# Design review: a minibinder against a MoaD/ThiS family protein

The binder covered a patch of β-sheet, the loops beside it and the C-terminal tail of its target, a MoaD/ThiS family protein from a Candidatus Bathyarchaeota archaeon.

Target sequence: MEVYVKFFSSLARQAGRQRIMEFKEGITLADAVEDIFRTLKRGKLRLIDERSTLSYVKVFHNGKIADGKSVLRDGDETAFYPPISGG

Starting binder, 69 residues: PSRRRRFRRTIRRIVREALREVRRAGGDKKRIREILQKAIERVFMAAGGKFDDLVNRAVDLFQAIAASV

Predicted starting complex, target first:
Amino acid sequence: MEVYVKFFSSLARQAGRQRIMEFKEGITLADAVEDIFRTLKRGKLRLIDERSTLSYVKVFHNGKIADGKSVLRDGDETAFYPPISGG
Amino acid sequence: PSRRRRFRRTIRRIVREALREVRRAGGDKKRIREILQKAIERVFMAAGGKFDDLVNRAVDLFQAIAASV
């Protein structure tokens, strides 16, 4: 199945604004996030050094706040942006 | 164009409300981060997956506000 993967703010500058990515039917959001950022690291993008990806980014699924247990479906949209931090 | 203009007005309203709440927070960094995070969520919900360029600018703005406090 195919999912639209959108990046915002500093993530967009590193990864581009949008990709279409393919996942197994029934994948959870948490597992998809790990695959997405693993793929970006192999493309030599330096989005996150060694921290857990899910704790470092915020995710919307189909325009709603998502958690990692959400199941993705074909044609779904995900949107990623960095959390507000005490940076 | 009218949907985009309406969304731009919605962003401006969300920004104004968030700035008022930030001023009321009196330097409480934890509260300020919560206010700004909720403002970002409101922008994404209002956009409904549209107007990515405007959403991106709004997210950048809220990140910049957080960095200034």

Target F8, F60 and Y81 formed the aromatic middle of this surface, bordered by K6, S9, R13 and K58, with I84 in the tail. The binder met it mainly through helices 2 and 3. All structures and changes in binding were computed, and none was measured in the lab.

Each round edited the best design so far, called the reference. Edits always refer to binder positions.

## Round 1: Q37->N/V55->T

Q37->N/V55->T greatly weakened predicted binding. In helix 2, binder Q37 had lain against target K58 and I84, hydrogen-bonding to Y81 and the I84 backbone. In helix 3, binder V55 had rested on target F8. The edits shortened an amide and made a hydrophobic contact polar. The variant could not be placed reliably on the target, and either edit could have been responsible. The starting design remained the reference.

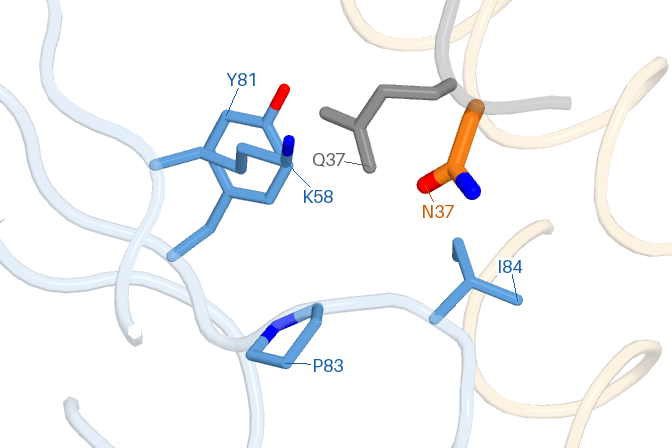
Q37->N near target K58, Y81 and I84, with the old side chain gray, the new one orange and target residues blue. In every panel, a dashed line is a polar contact in that particular model; only those that persist from model to model count as bonds in the text.

## Round 2: F44->A/M45->L

F44->A/M45->L yielded a tighter predicted binder, which became the reference. In helix 2, binder F44 had spanned target F8, F60, A79 and Y81, and alanine kept only F60 and Y81. Binder M45 had grazed target F60 and G63, whereas leucine settled against F60 and I65.

Binder V55 now reached target Y81 and binder V59 reached target P82, so removing the ring may have let helix 3 sit closer, though neither edit was tested alone. Binder Q37 lost its hydrogen bond to target Y81, and binder Q63 moved its bond from the backbone of target P82 to that of P83.

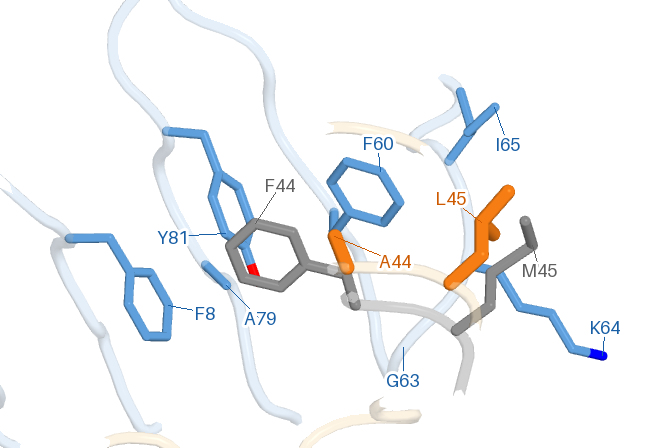
F44->A/M45->L beside target F8, F60, I65 and Y81.

## Round 3: D52->R/V55->L

The binder carrying D52->R/V55->L fell far short of the reference in predicted binding and was dropped. Binder D52, in helix 3, had touched target F8 and formed a salt bridge with K6, while binder V55 lay against target F8 and Y81. No dependable complex emerged. Arginine may have repelled the lysine, or leucine may have crowded the rings.

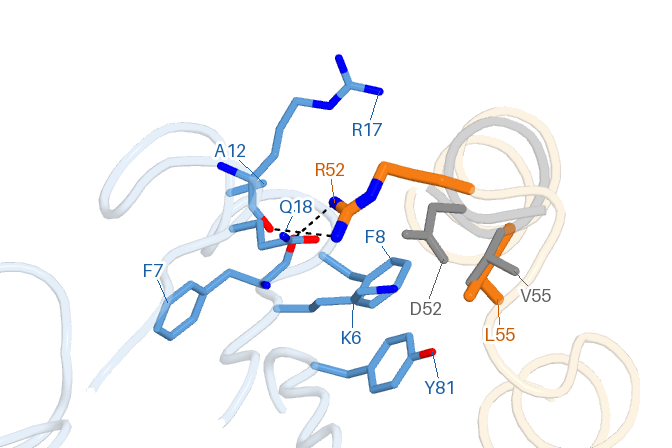
D52->R/V55->L near target K6, F8 and Y81.

## Round 4: Q37->N/N56->H

With Q37->N/N56->H, the binder was predicted to bind more avidly, and both edits were carried forward. Binder N37 kept the hydrogen bond to the backbone of target I84 and also touched K58. In helix 3, binder H56 preserved the contact with target F8 and the bond to the S9 backbone, while its larger ring reached R17. Binder Q63 traded its bond to target P83 for bonds to the side chain and backbone of S10.

The gain could not be assigned to either edit. Asparagine at 37 was at least tolerated here, which cast suspicion on V55->T in round 1.

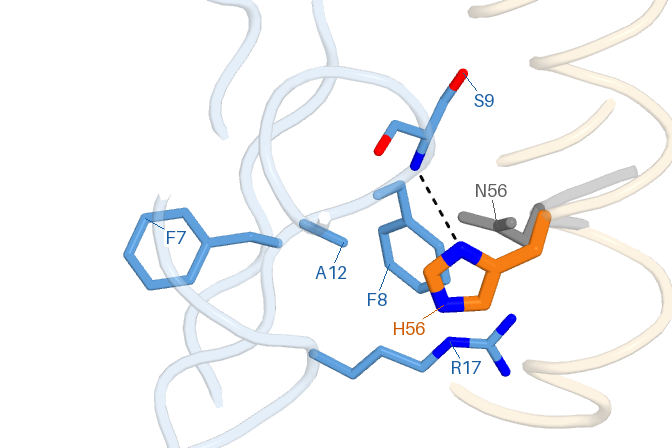
N56->H beside target F8, S9 and R17.

## Round 5: V55->T

Given V55->T, predicted binding dropped sharply, leaving no trustworthy pose, and the reference stood. Threonine is about the size of valine but replaces a methyl with a hydroxyl. Against target F8 and Y81, that hydroxyl probably had to shed water without finding a good partner.

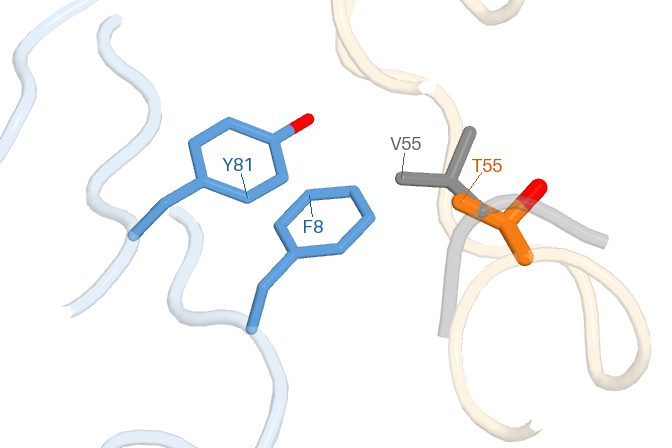
V55->T next to target F8 and Y81.

## Round 6: N37->Q/V55->A

N37->Q/V55->A severely weakened predicted binding and was discarded. The binder's position became too uncertain to read new contacts. Glutamine had supported a bound pose in earlier references, so alanine was the likelier cause, probably being too short to cover target F8 and Y81 as valine had.

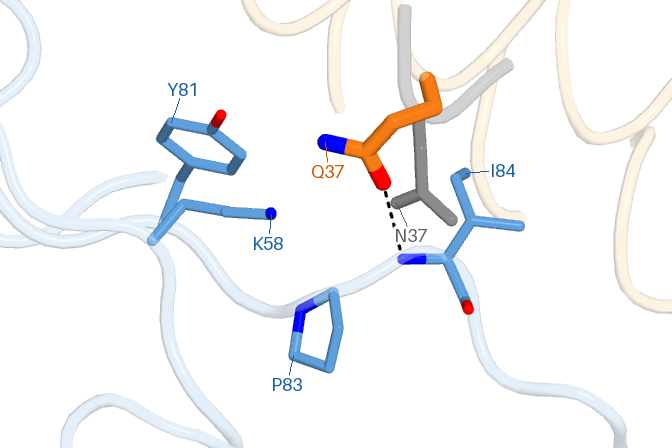
N37->Q near target K58, Y81 and I84.

## Round 7: R5->E/Q63->F

R5->E/Q63->F yielded a much looser predicted binder and was not kept. Binder position 5, in helix 1, made no lasting target contact before or after. In helix 3, binder F63 lay against target S9, P82, P83 and I84 but could not replace glutamine's hydrogen bonds to S9 and S10. Binder D52 also lost its salt bridge to target K6. The added packing apparently did not repay these polar losses, although an indirect effect of the charge reversal at 5 remained possible.

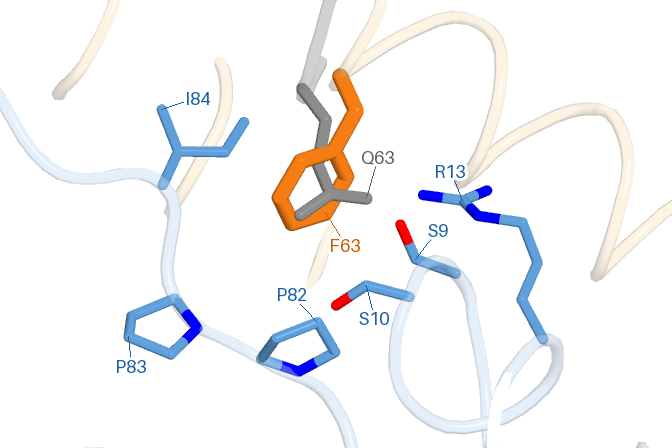
Q63->F among target S9, S10, P82, P83 and I84.

## Round 8: F62->I/A66->P

The binder carrying F62->I/A66->P underperformed the reference in predicted binding and was set aside. Binder F62 had brushed target I84 and binder A66 had rested on it, but neither replacement held a target contact. Proline lacks the backbone NH that a helix uses and may have frayed the end of helix 3. Nearby, binder Q63 lost its bond to the backbone of target S10.

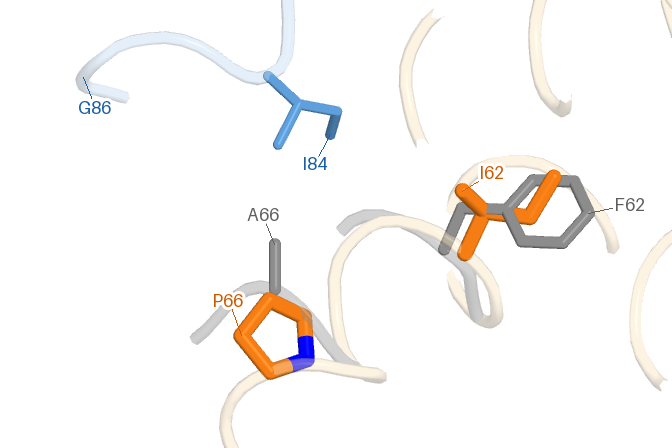
F62->I/A66->P near target I84 and G86.

## Round 9: H56->F/Q63->H

With H56->F/Q63->H, the binder was expected to bind far less avidly, so the reference stayed. Binder F56 still touched target F8 and R17 but had no polar group for the S9 backbone. Binder H63 bonded to the backbone of target P82 in place of S9 and S10. Binder F51 also took over contact with target K6 and F8 from binder D52, whose salt bridge was lost. Both edits removed hydrogen bonds to the serines, a plausible shared cause.

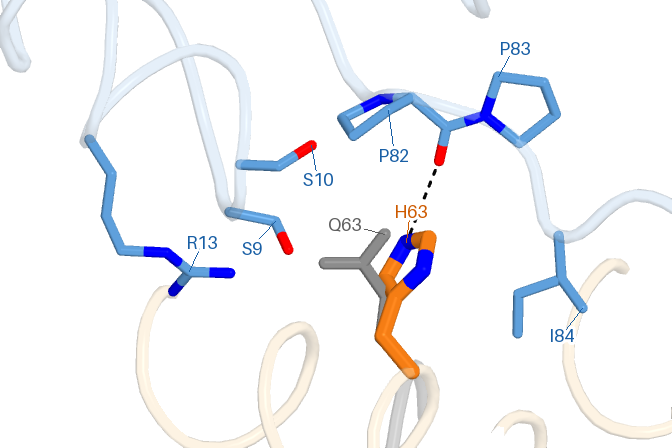
Q63->H among target S9, S10, P82 and I84.

## Round 10: D52->R

Given D52->R, computed binding fell steeply, and the edit was rejected. The arginine left target K6 and F8 for N62 and G63, bonding to the N62 backbone and forming a salt bridge with E77. The pose shifted: binder I40 and A44 lost target Y81, and binder N37 lost its bond to target I84. The new charge pair seemed to come at the expense of the central fit.

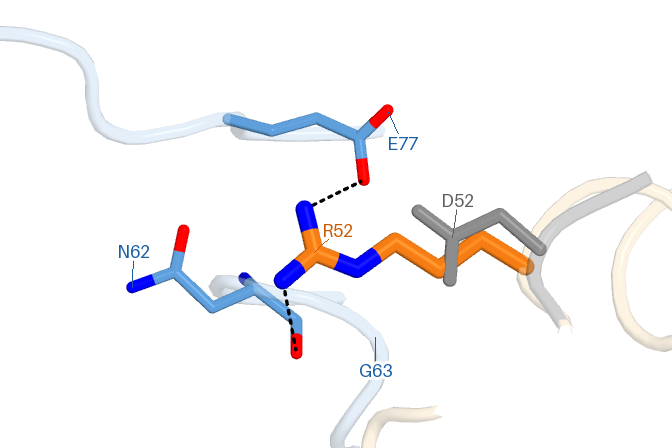
D52->R with target N62, G63 and E77, the old binder overlaid on the new pose.

## Round 11: I40->F/A44->R

I40->F/A44->R greatly weakened modelled binding and was dropped. In helix 2, binder I40 had bridged target Y81 and I84, but phenylalanine touched only Y81. Binder R44 kept target F60 and Y81 and added a hydrogen bond to the G63 backbone. Meanwhile, binder R33, L45 and D52 lost contact with target I84, F60 and F8, respectively. Extra bulk at either position may have pried these neighbours away.

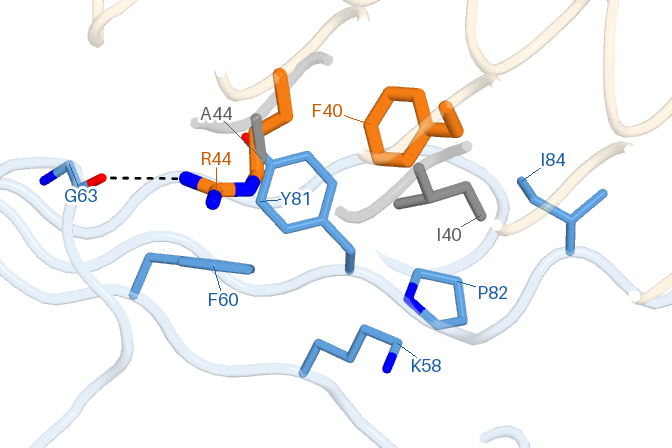
I40->F/A44->R beside target F60, G63, Y81 and I84.

## Round 12: L45->I/D60->E

L45->I/D60->E yielded a looser predicted binder, and the reference was retained. Binder I45 touched target F60 and I65, as leucine had. In helix 3, binder E60 kept the salt bridge to target R13 but lost aspartate's hydrogen bond to S9, and binder Q63 lost its bond to the backbone of target S10. The longer acid may have fitted this polar cluster less well, though isoleucine's lower helix propensity could also have contributed.

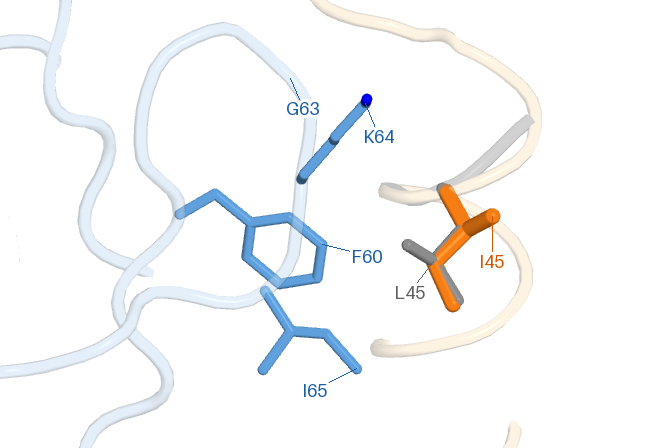
L45->I next to target F60 and I65.

## Round 13: D60->T

The binder carrying D60->T trailed the reference badly in predicted binding and was discarded. No reliable arrangement was found for it. Neutral threonine could not reproduce the salt bridge to target R13, which may explain why it fared worse than the variant containing glutamate.

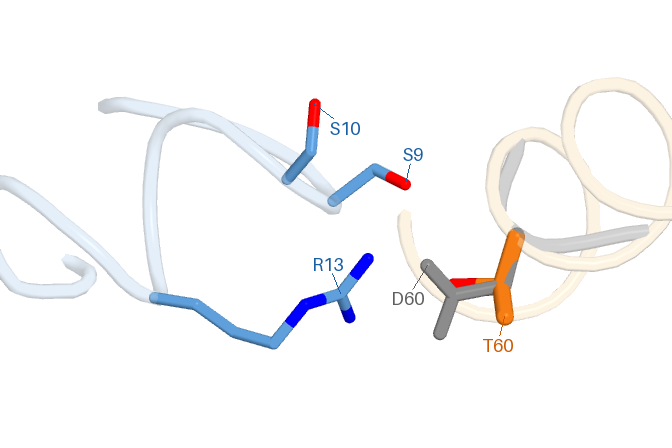
D60->T near target S9, S10 and R13, the variant overlaid on the earlier design's pose.

## Round 14: G49->L/A66->L

With G49->L/A66->L, the binder was predicted to bind much less avidly, and neither edit was kept. In the binder's loop, L49 retained glycine's backbone bond to target K6 and added contacts with N62, G63 and E77. Binder L66 reached beyond target I84 to S85, G86 and G87. However, binder R33 lost target I84 and S85, and binder D52 lost target F8. Bulk at the edges may have displaced more useful contacts, or the loop may have needed glycine's flexibility.

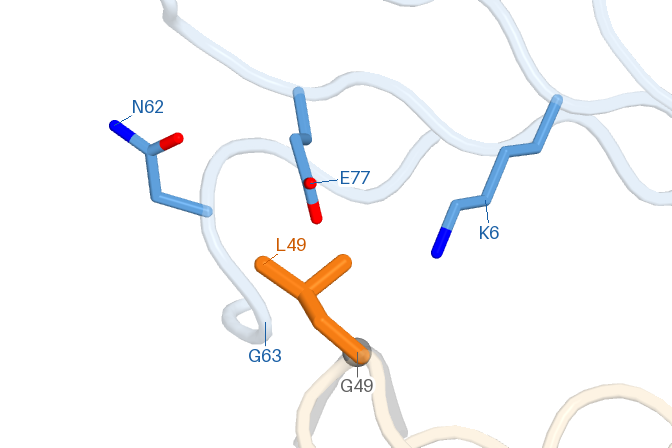
G49->L among target K6, N62, G63 and E77.

## Round 15: N37->G/L45->F

Given N37->G/L45->F, predicted binding dropped heavily, with no credible pose, and the reference was unchanged. Glycine removed the side chain that had met target K58 and I84 and may have loosened helix 2. Phenylalanine may have been too large for leucine's place against target F60 and I65. The effects could not be separated.

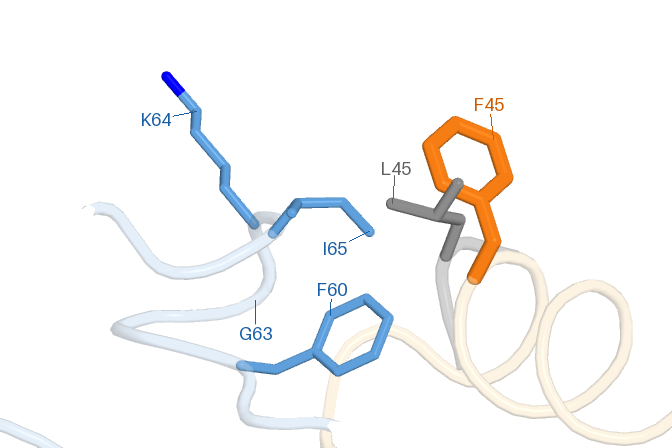
L45->F near target F60 and I65.

## Round 16: A44->S/D52->S

A44->S/D52->S sharply weakened predicted binding and was rejected. The modelled complex was too uncertain to interpret. Serine at 44 would have brought a hydroxyl up to target F60 and Y81, while serine at 52 removed the charge that paired with target K6. Either could have sufficed.

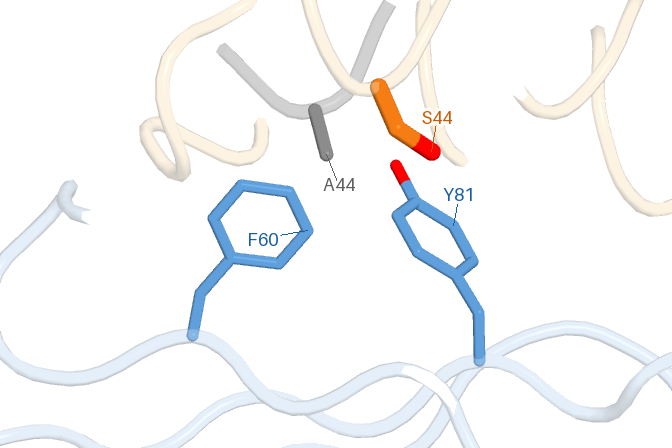
A44->S beside target F60 and Y81.

## Round 17: E41->I

E41->I yielded a tighter predicted binder and was kept. In helix 2, binder E41 had only skimmed target F60 and I65, whereas isoleucine lay against target K58. That lysine also gained a contact with binder I40 and a hydrogen bond to binder N37. Isoleucine probably supported the lysine's hydrocarbon stem, positioning its amine for the asparagine.

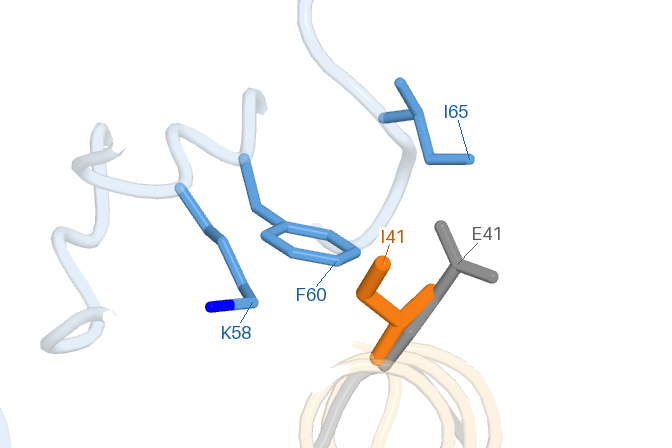
E41->I with target K58, F60 and I65.

## The design with Q37->N/E41->I/F44->A/M45->L/N56->H

The best design combined the edits of rounds 2, 4 and 17. Its predicted binding was far better than that of the starting binder, and its interface was modelled with confidence.

Final sequence: PSRRRRFRRTIRRIVREALREVRRAGGDKKRIREILNKAIIRVALAAGGKFDDLVHRAVDLFQAIAASV

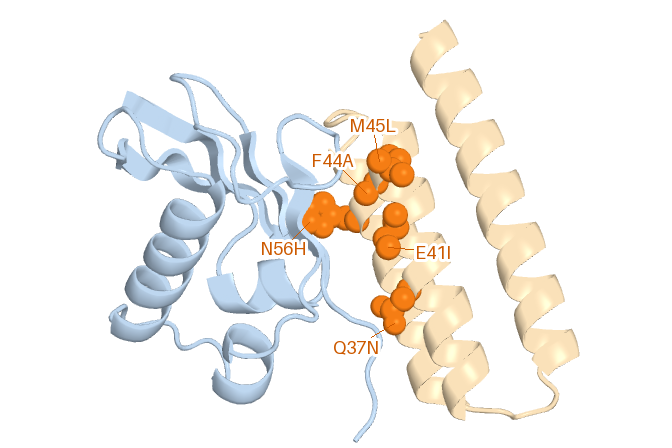
The whole final complex, with the target pale blue, the binder pale orange and side chains that differ from the start as orange spheres.

## What this target wants from a binder

Over target F8, F60, I65 and Y81, the predictions favored aliphatic side chains of modest size: binder I40, A44, L45 and V55. Beside target K58, they favored binder I41 together with the short amide N37. Binder R33, L36, N37, I40, Q63 and A66 surrounded target I84 in the tail.

At the rim, the predictions favored specific polar partners: binder D52 for target K6, binder D60 for target S9 and R13, binder H56 for the backbone of target S9, and binder Q63 for target S9 and S10.

Single edits gave the firmest evidence, supporting isoleucine at 41 and arguing against arginine at 52 and threonine at 55 or 60. Paired edits suggested also avoiding extra bulk at 40, 44, 45, 49 and 66, rings at 63, and glycine or proline in the contacting helices. Added contacts did not raise predicted binding when the established packing or polar bonds were broadly disrupted along the way.